# Mutating a minibinder against a Pseudomonadota AB hydrolase-1 domain-containing protein

Target sequence: MNLLQRNNVRVAGNGPATMIFSHGFGCDQTMWRYVAPTFEGRYRTVLFDLVGSGGSDLASYDYQKYGSLHGYASDVLQIVEAFATGPVIFIGHSVSATIGMLAAIEAPQRFAANVMVGPSPSFINDGDYVGGFSQADIEDLLEIESFLHETGL

Starting binder: MKVAVVHFTEDGVYVEVYDPDDFAEALSDSGDDDSIVVVSSDDPDLDLEDLEVIYVGLNVSLREL

This is the structural model for those sequences.
């Protein structure tokens, strides 16, 4: 499996921990162009494109796999295993905030922190309205809440 | 696990810490684009200045799109 091609991965920086930057919907890794360089002196940095975005390998798009965010979280875990050194700080914008938490649930020992920037708009639509959340969004929220409850320190 | 909401406002940077059981409340309170939610199991050695770089740098990038 060639993750460099599938996710257009870019590795830079040096450090005892790794920052992974994951873009939001409709964007690509270039959204981090004013952010990632600031950390390259302290961390290994890993940027990538979600499959279907940017310079990713579009032939790798599997509609069944990416029918839920867990498909993207599985890709994140593969990227962590292949490119990350030490504990991971995952920085996710919008949909990638949720993706990062789903990945952390599957491999909690790999993640020191998840930094959620503008976390999923589908999670925090119009206040008290449940009808604006898709069923998949609600299920992801419940999964994250259950994990945090089970690990409640 | 710690859950923190960091608000970037004209009057300064404000941090609210939530019990992990209140994660949905933390997301609701972060409800606009002027905040970051940090979920951590270890101390990631990120200070508020680091989080501000992330917030500002991303917003500048988004404005250019």

The structures and effects described here are a model's predictions, plausible but not verified by measurement.

## Design 1: Asp21 to Leu, Leu27 to Ile, Ser30 to Glu, Val60 to Pro

In the binder, Asp21 hydrogen-bonds to target His149, Leu27 and, faintly, Ser30 touch target Pro119, and Val60 rests on target Tyr34. Is the mutated binder predicted to bind better?

Result: No, far worse. The His149 bond and position 60's contact disappear, and Ile27 shifts to target Met116. Proline may also distort the binder's second helix.

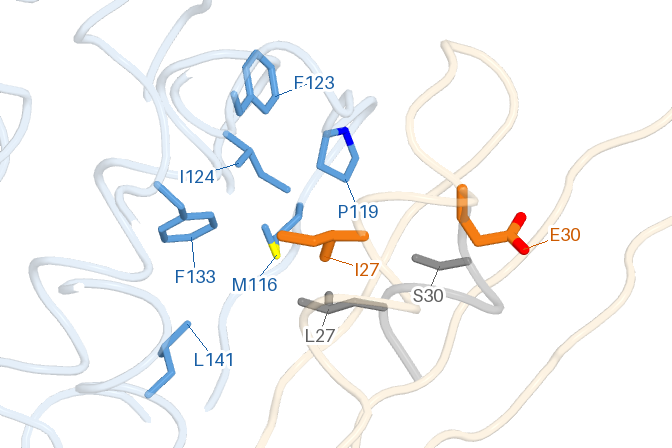
Leu27 to Ile and Ser30 to Glu near target Met116 and Pro119, with old side chains gray, new ones orange and target residues blue. Here and below, any dashes link polar atoms that lie close in one sampled model; a bond that most other predictions lack is treated as absent in the text.

## Design 2: Val39 to Gln, Asp50 to Arg, Val53 to Asn, Glu64 to Phe

Binder Val39 touches target Met101, and Val53 touches target Phe39. Binder Asp50 and Glu64 form salt bridges with target Arg42 and Arg33, respectively. Is the predicted effect on binding a gain, a loss or neutral?

Result: A large loss. The model cannot place the binder reliably, perhaps because both arginines lose their acidic partners.

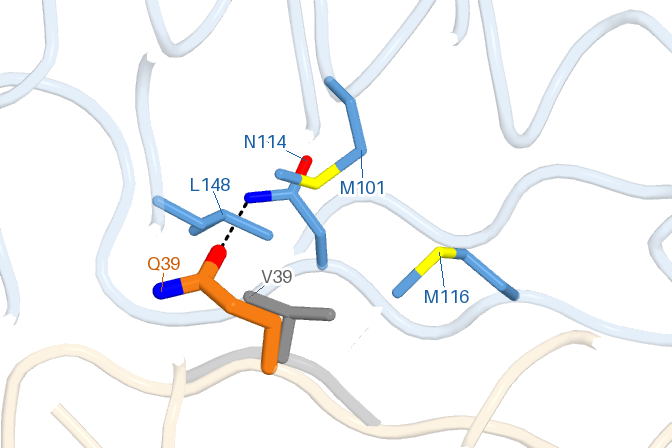
Val39 to Gln beside target Met101 and Asn114.

## Design 3: Ser28 to Thr, Ile36 to Lys, Val37 to Ile, Asp50 to Glu

Binder Ser28 grazes target Ile124, Ile36 touches target Val117, Val37 pairs backbones with target Met116, and Asp50 bridges to target Arg42. Are these mutations good or bad for modelled binding?

Result: Very bad. Glu50 keeps the salt bridge, but the binder's strand slips, leaving Val38 paired with target Met116. That shift may explain the loss.

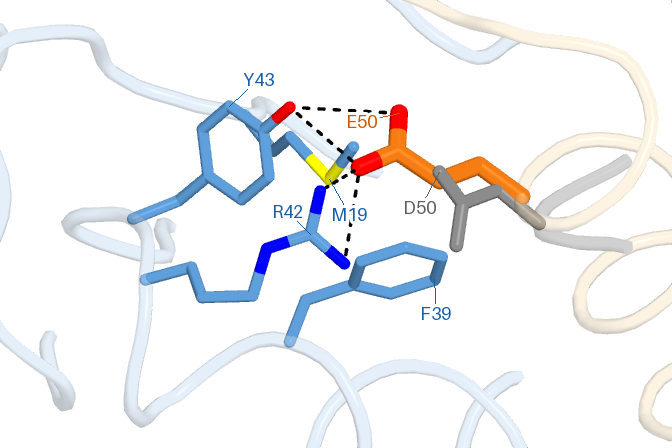
Asp50 to Glu beside target Phe39, Arg42 and Tyr43.

## Design 4: Asp21 to Gly, Leu27 to Tyr, Val38 to Leu, Ser41 to Arg

Binder Asp21 bonds to target His149, Leu27 touches target Pro119, Val38 grazes target Asn114, and Ser41 bonds to the backbone of target Phe111 and Ala112. Which bin fits the prediction: stronger binder, weaker binder or no change?

Result: Stronger binder, and all four mutations carry forward. Tyr27 nestles among target Met116, Pro119, Ser120, Phe133 and Leu141 and hydrogen-bonds to the Pro119 backbone. Arg41 reaches target Pro108. Tyrosine's larger ring plausibly fills its mostly nonpolar pocket better, though no mutation is tested alone.

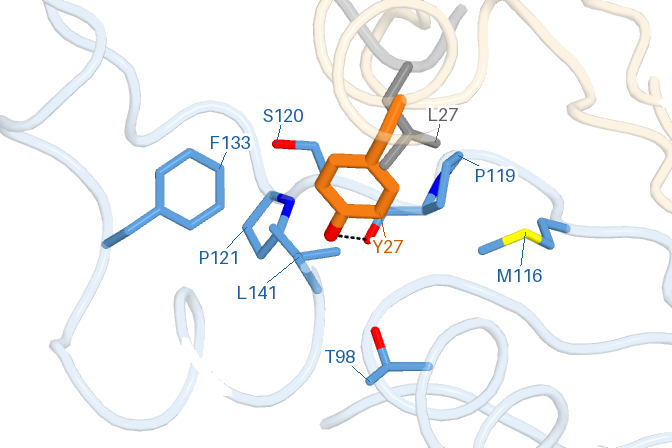
Leu27 to Tyr among target Met116, Pro119, Phe133 and Leu141.

## Design 5: Tyr27 to Glu, Asp32 to Glu, Asp45 to Asn, Leu51 to Asp

Binder Tyr27 fills that pocket and Asp45's backbone bonds to target Arg42, while Asp32 and Leu51 skim target Gly118 and Val115. Is predicted binding lower or higher afterward?

Result: Much lower, with no dependable placement. Putting carboxylates against nonpolar surfaces is probably costly.

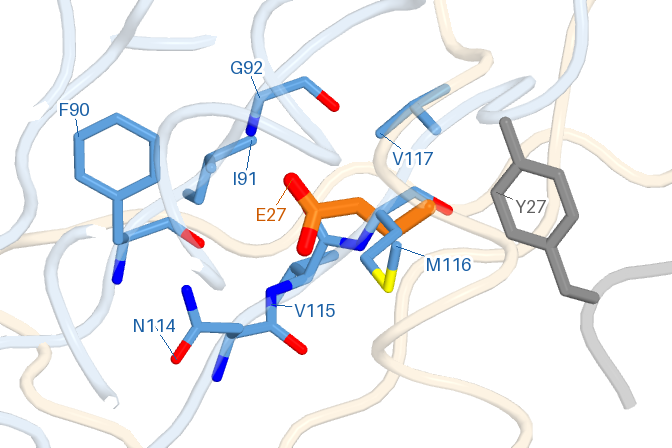
Tyr27 to Glu, overlaid on the earlier pose, with target Val115, Met116 and Val117.

## Design 6: Leu38 to Phe, Ser40 to Pro, Ser61 to Gly, Leu65 to Met

Binder Ser40 and, lightly, Leu38 touch target Ala113. Ser61 hydrogen-bonds to target Met31 and Arg33, and Leu65 grazes target Cys27. Do these mutations raise, lower or preserve expected binding?

Result: They lower it sharply. Phe38 and Met65 gain packing, but Gly61 keeps only a backbone bond, and binder Phe23 leaves target Met116 and Ile144. Proline may unsettle the strand, and glycine the helix.

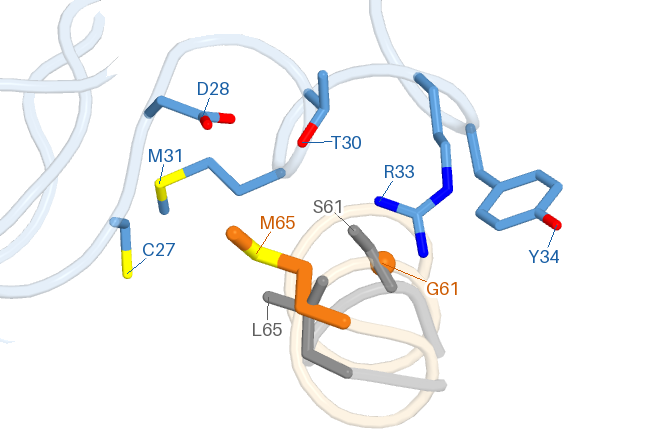
Ser61 to Gly and Leu65 to Met near target Cys27, Met31 and Arg33.

## Design 7: Asp22 to Glu, Phe23 to Met, Val37 to Pro, Leu46 to Val

Binder Asp22 skims target Glu145, Phe23 lies against target Ile144 and Leu148, Val37 pairs with target Met116, and Leu46 touches target Met19 and Tyr43. Is this design predicted to bind better?

Result: No, far worse, and its position is uncertain. Proline lacks an amide hydrogen, so it likely disrupts strand pairing.

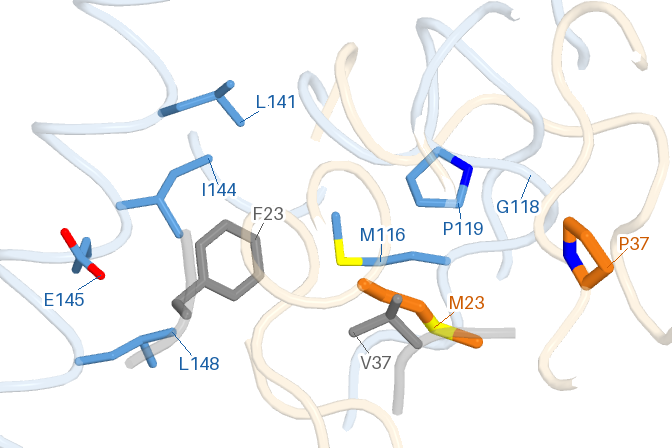
Phe23 to Met and Val37 to Pro, overlaid on the earlier pose, with target Met116 and Ile144.

## Design 8: Pro20 to Ser, Ile36 to Leu, Asp42 to Leu, Ser61 to Met

Binder Pro20 touches target Leu148 and Gly152, Ile36 touches target Val115 and Val117, Asp42 pairs with target Ala112, and Ser61 bonds to target Met31 and Arg33. Gain, loss or neutral for computed binding?

Result: A large loss. Ser20 gains hydrogen bonds, but Met61 makes none, and binder Ser35 unpairs from target Gly118. The lost bonds may outweigh the new ones.

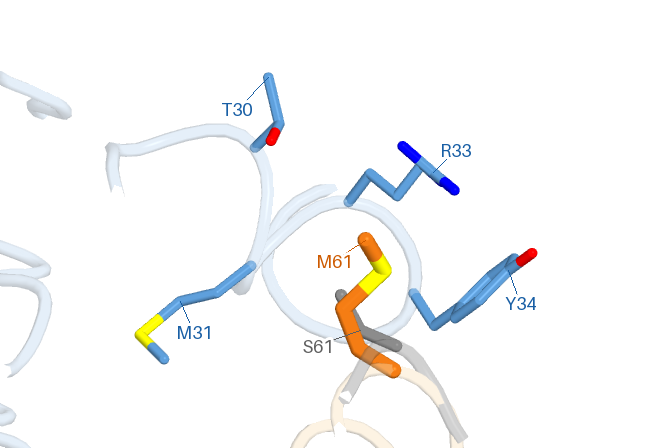
Ser61 to Met beside target Met31, Arg33 and Tyr34.

## Design 9: Tyr27 to Phe, Asp32 to Phe, Ile36 to Thr, Leu62 to Gln

Binder Tyr27 bonds to target Pro119 and Ile36 covers target Val115 and Val117, while Asp32 and Leu62 graze target Gly118 and His93. Good or bad for predicted binding?

Result: Very bad, with no trustworthy arrangement. Removing tyrosine's hydroxyl and setting polar threonine against valines could both contribute.

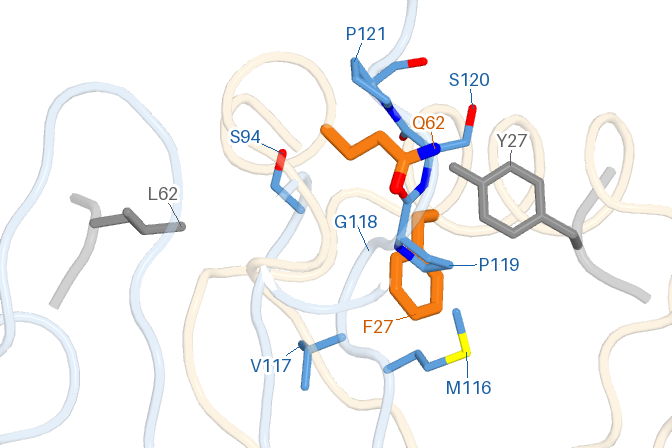
Tyr27 to Phe and Leu62 to Gln, overlaid on the earlier pose, with target Pro119 and Ser120.

## Design 10: Tyr27 to Val, Asp33 to Leu, Leu38 to Lys, Leu46 to His

Binder Tyr27 occupies its pocket and Leu46 touches target Met19 and Tyr43, while Asp33 and Leu38 brush target Gly118 and Val115. Is the expectation a stronger binder, a weaker binder or no change?

Result: A much weaker binder, which the model cannot place reliably. Valine is probably too short for the pocket, although the other mutations may matter too.

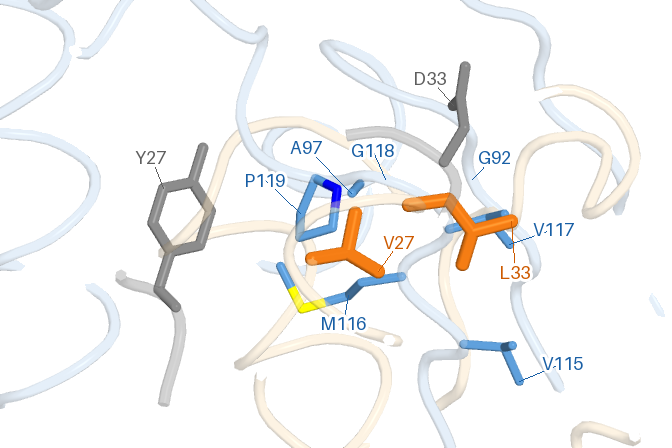
Tyr27 to Val and Asp33 to Leu, overlaid on the earlier pose, with target Gly118 and Pro119.

## Design 11: Asp22 to Tyr, Phe23 to Ile, Ala24 to Leu, Glu64 to Arg

Binder Asp22 grazes target Glu145, Phe23 rests against it and Ala24's backbone bonds to it. Glu64 bridges to target Arg33. Is modelled binding lower or higher afterward?

Result: Much lower, and the geometry is uncertain. Arg64 may repel target Arg33, and isoleucine may not replace the aromatic ring's packing.

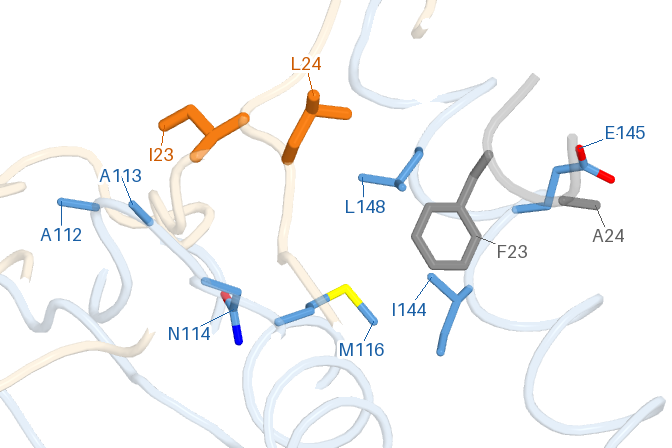
Phe23 to Ile and Ala24 to Leu, overlaid on the earlier pose, with target Ile144, Glu145 and Leu148.

## Design 12: Phe23 to Arg, Val39 to Phe, Asp45 to Glu, Leu62 to Ile

Binder Phe23 and Val39 both touch target Leu148, Asp45's backbone bonds to target Arg42, and Leu62 skims target His93. Do these mutations raise, lower or preserve predicted binding?

Result: They lower it greatly, leaving no convincing complex. Arginine's charge and phenylalanine's bulk may both fit this nonpolar patch poorly.

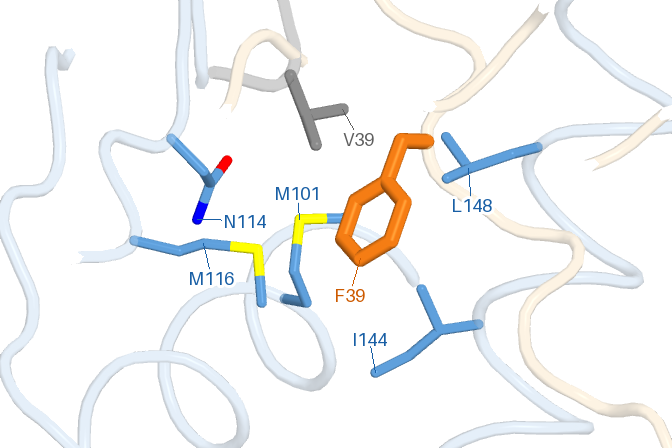
Val39 to Phe, overlaid on the earlier pose, with target Met101 and Leu148.

## Design 13: Pro20 to Lys, Ser30 to Gly, Val37 to Ile, Leu46 to Pro

Binder Pro20 touches target Leu148, Ser30 and Val37 touch target Pro119, and Leu46 touches target Tyr43. Is this design expected to bind better?

Result: No, far worse. No reliable contacts are available to explain it, though glycine and proline could disturb the binder's fold.

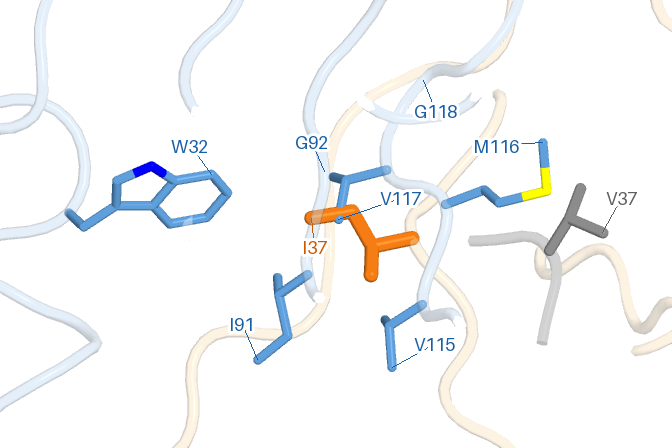
Val37 to Ile, overlaid on the earlier pose, with target Met116 and Val117.

## Design 14: Met1 to Phe, Ala24 to His, Val39 to Met, Asp42 to Tyr

Binder Met1 and Val39 touch target Leu148, while the Ala24 and Asp42 backbones bond to target Glu145 and Ala112. Gain, loss or neutral for predicted binding?

Result: A large loss. Met39 and Tyr42 keep their backbone pairing, but Phe1 and His24 make no lasting contact, and Met39 leaves target Leu148. A looser hold on that target helix may be responsible.

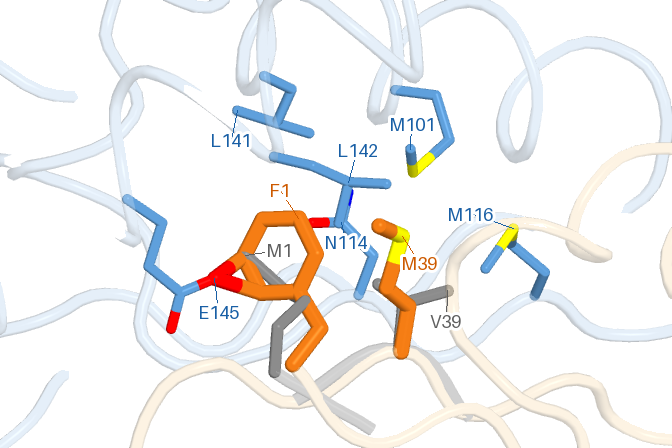
Val39 to Met and Met1 to Phe, with the old binder overlaid on the new pose, near target Met101 and Glu145.

## Design 15: Val37 to Thr, Asp50 to Ser, Leu51 to Phe, Leu58 to Phe

Binder Val37 pairs with target Met116, Asp50 bridges to target Arg42, and Leu51 grazes target Val115. Leu58 sits among target Met31, Trp32, His93 and Val117. Good or bad for computed binding?

Result: Very bad, with the binder's placement unresolved. Phe58 may overfill its pocket, and serine cannot form the salt bridge.

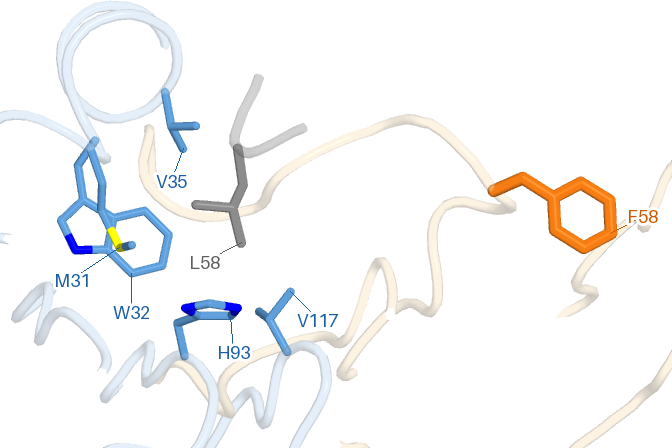
Leu58 to Phe, overlaid on the earlier pose, with target Met31, Trp32 and His93.

## Design 16: Ala24 to Leu, Ser30 to Ala, Gly31 to Asn, Val60 to Lys

Binder Ala24 bonds through its backbone to target Glu145, Ser30 touches target Pro119, Gly31 has no lasting contact, and Val60 rests on target Tyr34. Which bin fits the prediction: stronger binder, weaker binder or no change?

Result: Stronger binder, and this becomes the best design so far. Leu24 keeps the bond and adds packing against target Leu141, Leu142 and Glu145. Asn31 hydrogen-bonds to the target Pro119 backbone, while Ala30 and Lys60 keep their partners. The added contacts probably help together. Leu24 also appears in Design 11, suggesting that its companions cause the loss there.

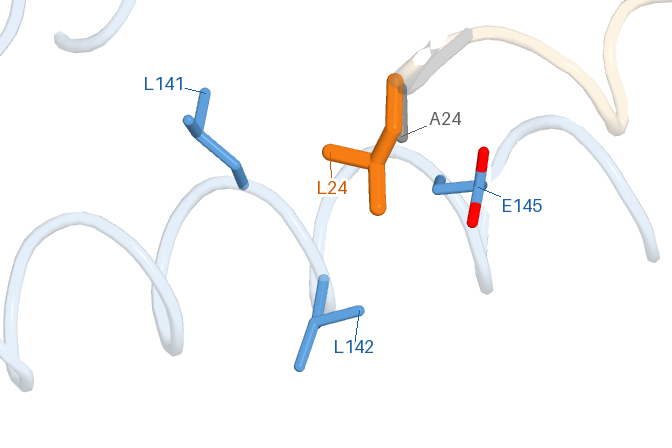
Ala24 to Leu beside target Leu141, Leu142 and Glu145.

## Design 17: Gly21 to Ser, Ser35 to Val, Arg41 to Glu, Leu58 to Ser

Binder Gly21 grazes target His149, Ser35 pairs with target Gly118, Arg41 bonds to target Pro108 and Ala112, and Leu58 fills the pocket beside target Trp32. Is predicted binding lower or higher afterward?

Result: Lower. Ser21 settles against target His149, but Val35 unpairs, Glu41 disengages and Ser58 retains only target Trp32. An underfilled pocket and lost backbone bonds are plausible causes.

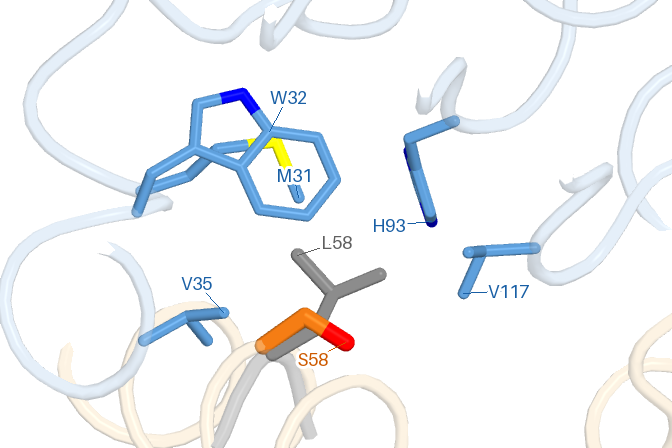
Leu58 to Ser among target Met31, Trp32, His93 and Val117.

## What this target wants from a binder

Design 16 is the best overall, combining its own mutations with those of Design 4.

Final binder: MKVAVVHFTEDGVYVEVYDPGDFLEAYSDANDDDSIVLVSRDDPDLDLEDLEVIYVGLNKSLREL

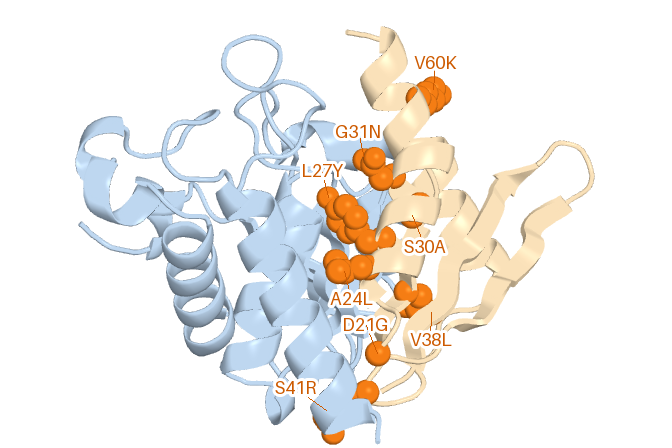
The final complex, with the target pale blue, the binder pale orange and side chains that differ from the start as orange spheres.

Because mutations always come in groups, preferences at single positions are inferences. In the binder's first helix, the predictions favor aromatic Phe23 and nonpolar Leu24 against the target's Leu141 to Leu148 stretch. Tyr27 fills the neighboring pocket and, in the final design, bonds to the target Ser120 backbone, while polar Asn31 bonds to target Pro119.

Along the binder's strand, they favor the branched hydrophobic residues Ile36, Val37 and Val39, with backbone pairing running from target Ala112 to Gly118. In the second helix, they favor medium-sized hydrophobic side chains at Ile54 and Leu58, a small polar Ser61, and acidic Asp50 and Glu64 facing target Arg42 and Arg33.

The predictions disfavor proline in the strand or second helix, charges at binder positions 23, 27 or 36, marked size changes at 39 or 58, and removal of the salt bridges.